Binding a RimI-like acetylase with a minibinder

The target is a bacterial ribosomal protein S18 acetylase RimI-like enzyme: MAVTIRLLGSADAALIATAADVFDHCPQAHLTAEFLQDPRHHLIAAIDDSQLVGFISAVHYVHPDKPAELWINEVGVAPSHQGQGIGRQMLRLVLEHGKKLGCVNAWVLTDRNNPAAMRLYAGAGGVEAEKPAVMFEFGLEGGESITESQP

The starting binder has 93 residues: MEFRRERDYEEFRRFTSSEGVDDYLFAAAYLALRAVQARTRDRRKKYLRSAFQAALDAGLSESEAERALRELLRAFREDDEEAVLRILRRLRR

The site combines target helix residues A14, A17, T18 and A29, a loop including A20, D21 and C26, and a patch from D49 to Q51. The binder's first helix meets that patch, its second lies against target A17 and T18, and its third follows the loop.

Every structure and effect described here is computed rather than measured. Each variant makes changes to the best binder so far, called the reference, and is compared with it.

Say we engineer E10N/F26S/S50A into the binder. Gain, loss, or no real change in predicted binding?

Result: Loss. In the reference, binder E10 rests against target D49 and hydrogen-bonds to target S50, while binder F26 and S50 only graze the surface. The variant cannot be placed reliably, and no single change can be blamed.

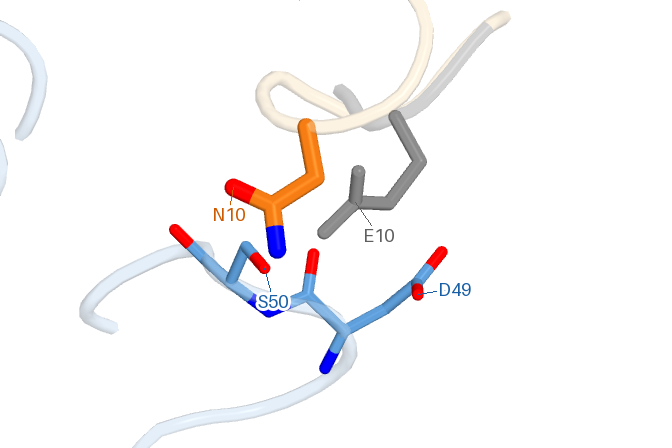
E10N is overlaid on the reference pose near target D49 and S50, with the old side chain gray, the new one orange and the target blue. Throughout, dashed lines are the polar contacts of just the one model drawn; the description keeps to bonds found in a majority of the models.

Does E6Q/E10D weaken the interaction between binder and target?

Result: No, the modelled interaction is essentially unaffected, so the reference stays. Binder position 6 makes no lasting contact either way. The shorter D10 gives up packing against target D49 but still hydrogen-bonds to target S50. Binder K46 also loses its bond to the backbone of target F23.

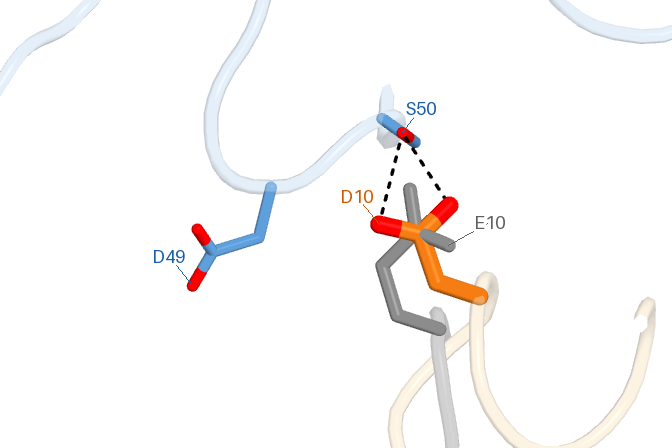
E10D is shown beside target D49 and S50.

Does Y24K/R49L represent an improvement in binding?

Result: No, a large predicted regression, with no dependable pose. Binder Y24, in the second helix, covers target A17 and A29, whereas binder R49 only brushes target C26. A charged lysine probably suits those alanines poorly, though the two changes are not separated.

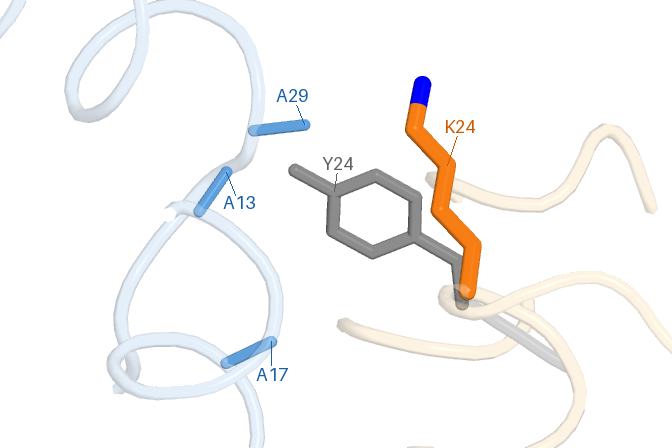
Y24K is overlaid on the reference pose near target A13, A17 and A29.

Suppose we introduce E2S/Y24F. Gain, loss, or no real change?

Result: A predicted loss. Binder E2 has no stable contact, and phenylalanine keeps the ring of Y24, removing only its hydroxyl. No hydrogen bond to the target is seen for that hydroxyl and the variant's placement is uncertain, so the contacts leave this unexplained.

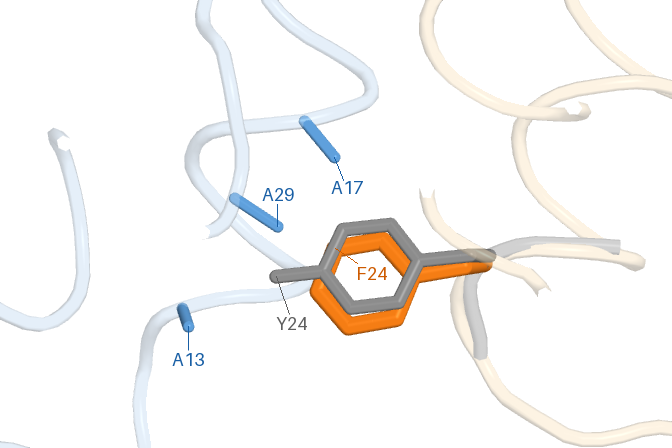
Y24F is shown with target A13, A17 and A29.

Does S50F weaken the interaction?

Result: No, the predicted interaction tightens greatly. Serine at this third-helix position scarcely reaches target A20 and C26. Phenylalanine nestles against target A20, F23, H25, C26 and P27, probably burying loop surface that serine leaves uncovered. This variant becomes the reference.

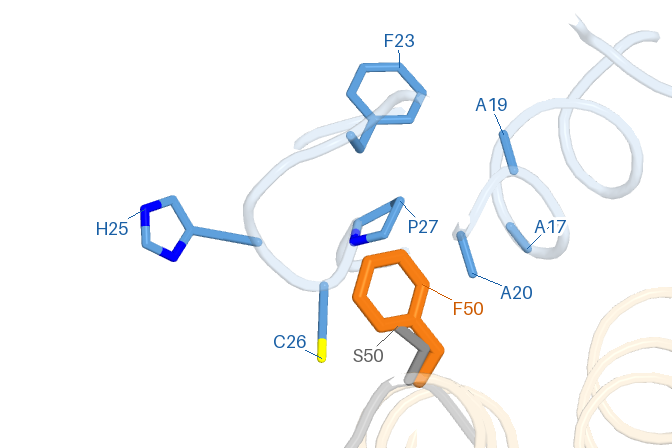
S50F is shown among target A20, F23, H25, C26 and P27.

Is R49L/F50A/D57Y an improvement?

Result: No, a steep regression in computed binding, without a settled pose. Alanine removes the binder's ring from the target loop, and tyrosine replaces binder D57, which hydrogen-bonds to the backbone of target A29. Either could outweigh losing the marginal contact of binder R49.

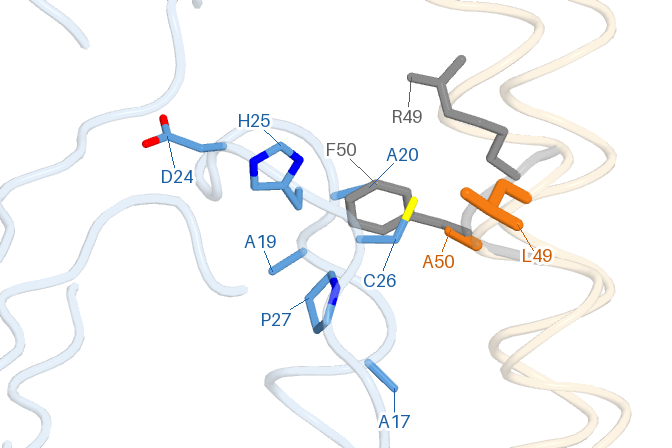
F50A and R49L are shown near target A20, H25, C26 and P27.

Say we make Y24H alone. Gain, loss, or no real change?

Result: A large predicted loss. Binder Y24 spans target A17 and A29, but histidine keeps only the A29 contact. Its smaller, more polar ring seems a poor cover for this nonpolar surface.

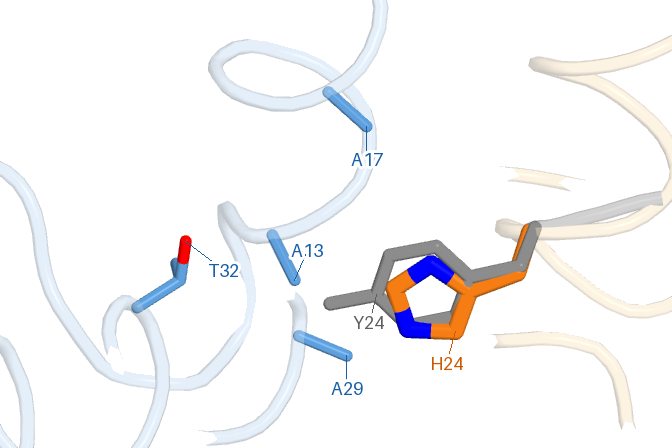
Y24H is shown with target A13, A17, A29 and T32.

Does L31G weaken the interaction?

Result: Yes, it greatly weakens the modelled interaction, and no clear pose emerges. Binder L31 presses against target T18. Glycine removes that side chain and may also destabilize the binder's second helix.

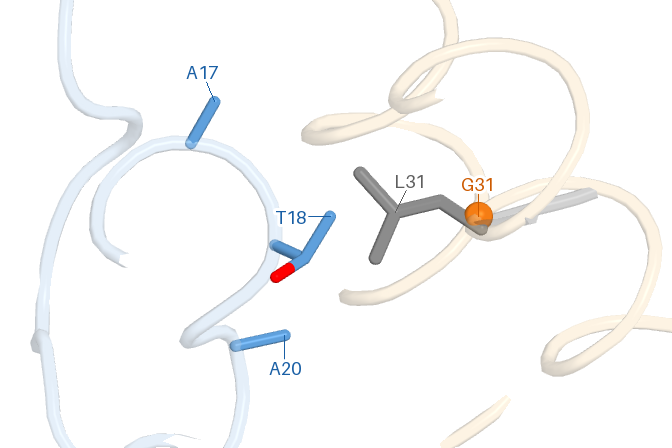
L31G is overlaid on the reference pose near target A17, T18 and A20.

Does D57M improve binding?

Result: No, a large regression is predicted, and the placement becomes unreliable. Binder D57 sits against target Q28 and A29 and hydrogen-bonds to the A29 backbone. Methionine offers nonpolar bulk but is a poor hydrogen-bond partner, which suggests that the polar contact matters.

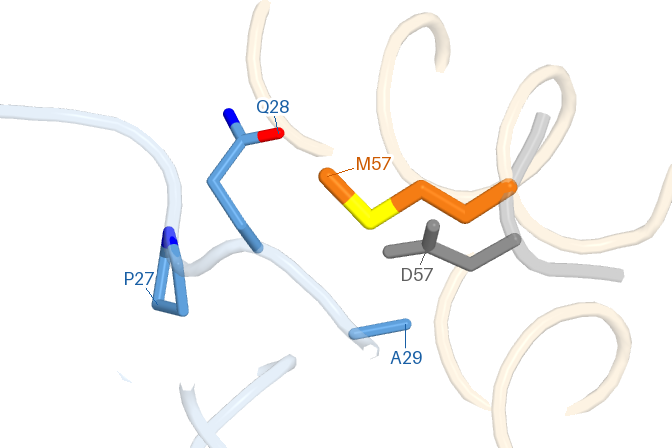
D57M is shown beside target P27, Q28 and A29.

Suppose we put F50R into the binder. Gain, loss, or no real change?

Result: A heavy loss in predicted binding, with no trustworthy pose. Arginine is large, but its flexible, charged side chain is unlikely to reproduce the ring's fit against the target loop. Size alone appears insufficient.

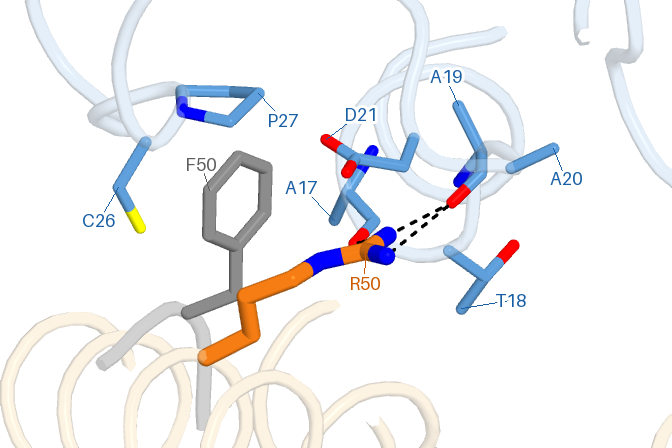
F50R is shown near target A20, D21, C26 and P27.

Does E10D by itself weaken the interaction?

Result: No, computed binding is about the same, and the reference is kept. Both acids hydrogen-bond to target S50, so the extra packing from the longer glutamate looks dispensable.

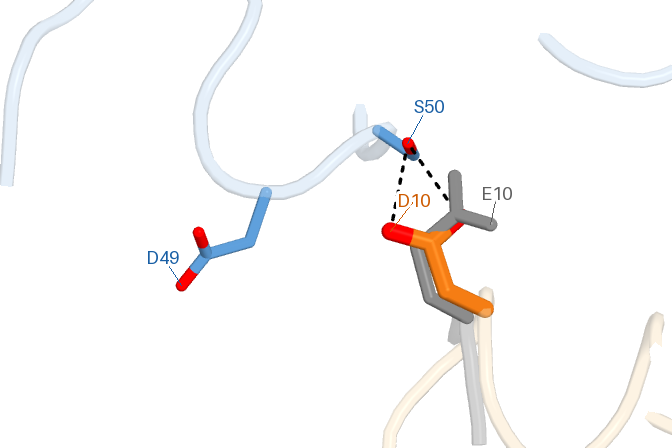
E10D is shown next to target D49 and S50.

Does Y9L/A27H/F50Q represent an improvement?

Result: No, a severe predicted regression, leaving the pose unresolved. The binder loses the Y9 ring from target T18, S50 and Q51, and the F50 ring from the target loop. Histidine at binder position 27 may also crowd target A17 and T18. These effects cannot be separated.

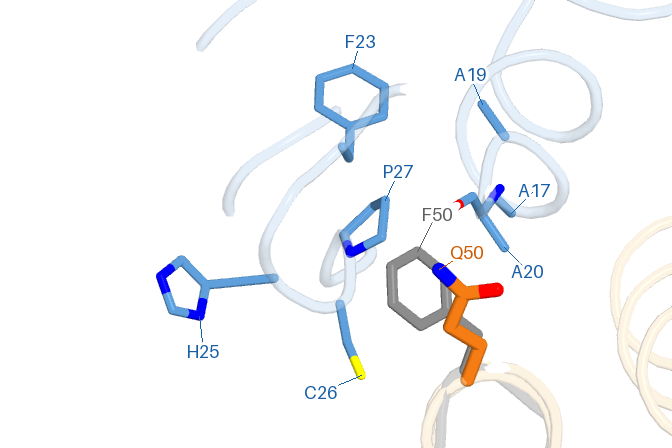
F50Q is overlaid on the reference pose near target A20, F23, H25, C26 and P27.

Say we engineer Y30L/R34K/V36A into the second helix. Gain, loss, or no real change?

Result: A predicted gain. Binder L30 keeps tyrosine's contact with target T18 and packs against target Q51 instead of hydrogen-bonding to it. Binder K34 retains the salt bridge to target D21 and adds packing and a hydrogen bond to Q51. Binder position 36 stays out of contact, while binder Y9 trades target T18 and S50 for D49. The new arrangement around Q51 may help, but no change is isolated. All three enter the reference.

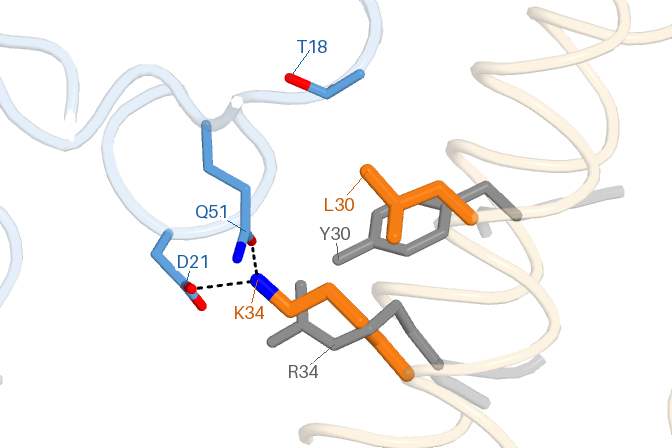
Y30L and R34K are shown with target T18, D21 and Q51.

Does S18E weaken the interaction?

Result: No, the predicted interaction is essentially unaffected. Neither side chain at this binder loop position engages the target consistently, and the change is not kept.

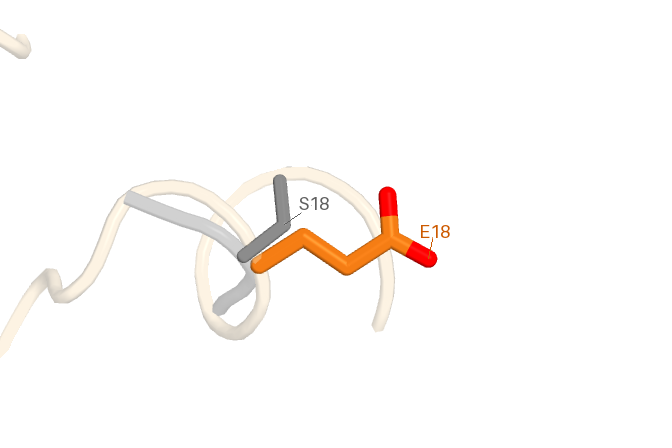
S18E is shown with no target residue close enough to draw.

Is R43L/F50W an improvement?

Result: No, a large computed regression. Binder position 43 has no stable contact in either design. Tryptophan keeps all the loop contacts of binder F50 and adds target A17, but binder D57 loses its bond to the target A29 backbone, and binder Y24 and K34 lose some packing. The bigger ring may disturb the surrounding fit, although R43L could contribute.

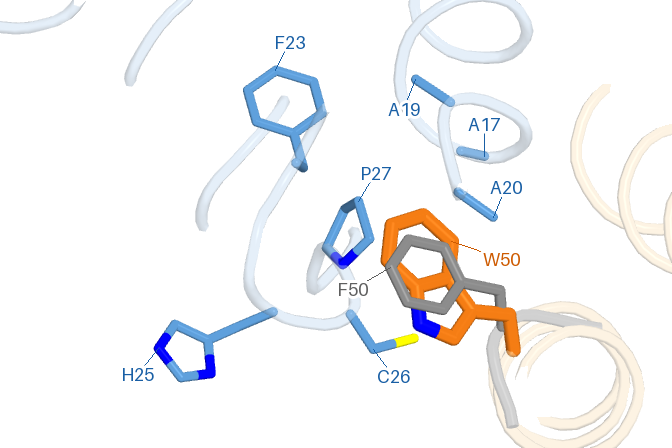
F50W is shown among target A17, A19, A20, F23, H25, C26 and P27.

Suppose we combine E10D/K34R/F50R. Gain, loss, or no real change?

Result: A large predicted loss, with no reliable placement. The changes affect binder contacts with target D49 and S50, with D21 and Q51, and with the loop around C26, respectively. F50R is the likeliest cause, since alone it is very costly on the previous reference while E10D is neutral. Reverting binder K34 may add to the cost.

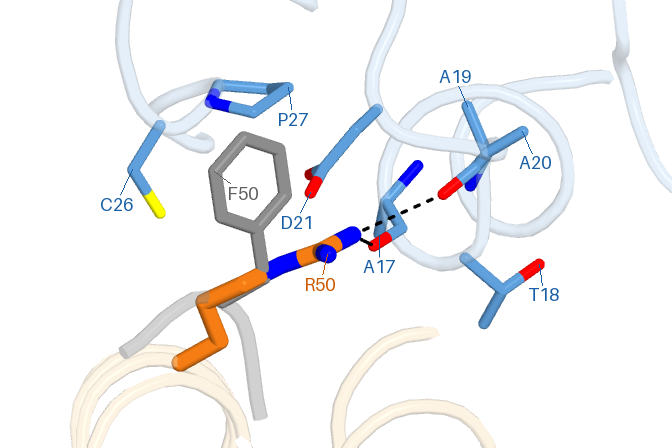
F50R is shown beside target A19, A20, D21, C26 and P27.

Does A27I/L31F/F50I weaken the interaction?

Result: Yes, the modelled interaction weakens sharply. The pose shifts, and binder I50 meets target T18 instead of the loop. Binder I27 packs against target A14 and T18, which alanine only skims, and binder F31 keeps T18 while adding target Q51. Extra bulk on the second helix and the missing ring may together displace the binder.

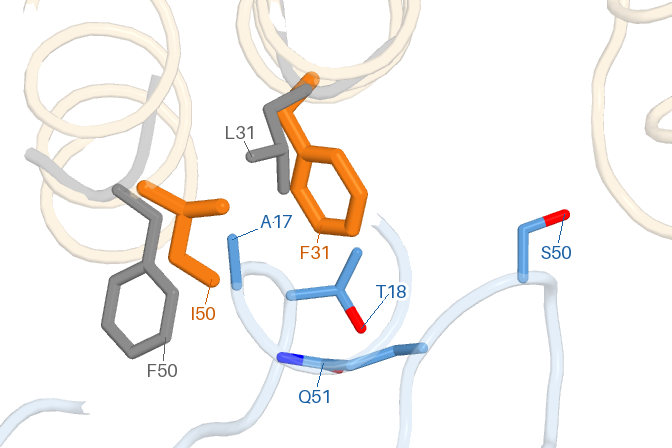
F50I and L31F are shown near target A17, T18, S50 and Q51, with the old binder overlaid on the new pose.

Does V21P/Y24F represent an improvement?

Result: Yes, a predicted improvement, and both changes are kept. Binder V21 has no lasting contact, but proline lies against target L15, T18 and S50. Nearby, binder S17 gains a backbone hydrogen bond to target S50, and binder E19 gains one to target R6 along with a salt bridge. Binder Y9 leaves target D49, and binder F24 keeps target A13, A14 and A17 but releases A29. Proline may hold the binder loop in a useful shape. Since Y24F also appears in a losing variant, its own contribution is unclear.

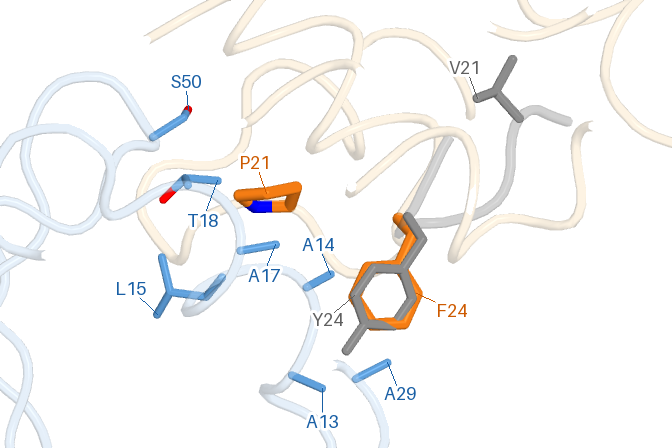
Y24F and V21P are shown with target A13, A14, L15, A17, T18 and S50.

The best design overall carries V21P/Y24F/Y30L/R34K/V36A/S50F. Its interface is confidently modelled, and it is predicted to bind far better than the start: MEFRRERDYEEFRRFTSSEGPDDFLFAAALLALKAAQARTRDRRKKYLRFAFQAALDAGLSESEAERALRELLRAFREDDEEAVLRILRRLRR

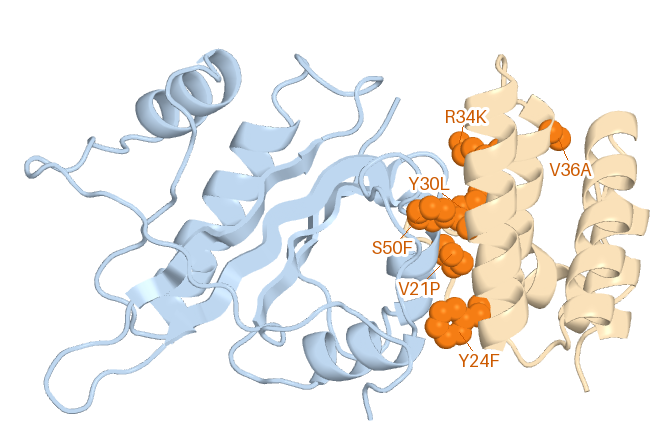
The final complex is shown with the target pale blue, the binder pale orange and the side chains that differ from the start as orange spheres.

The predictions most clearly favor phenylalanine at binder position 50, against target A19, A20, F23, H25, C26 and P27. They also favor nonpolar cover for the target helix from A13 to T18, supplied by binder P21, a six-membered aromatic ring at 24, a small A27, and leucines at 30 and 31. Support for the choices at 21, 27 and 30 comes only from combined changes.

Around this core, the best model pairs binder E19 with target R6, binder K34 with target D49 and binder R43 with target D21, while binder K46 and Y47 hydrogen-bond to the target loop. Aspartate is favored at binder position 57, although in that model it only packs against target A29. The predictions argue against histidine at binder position 24, glycine at 31, methionine at 57, and replacing the phenylalanine at 50, since every variant that gives it up fares far worse.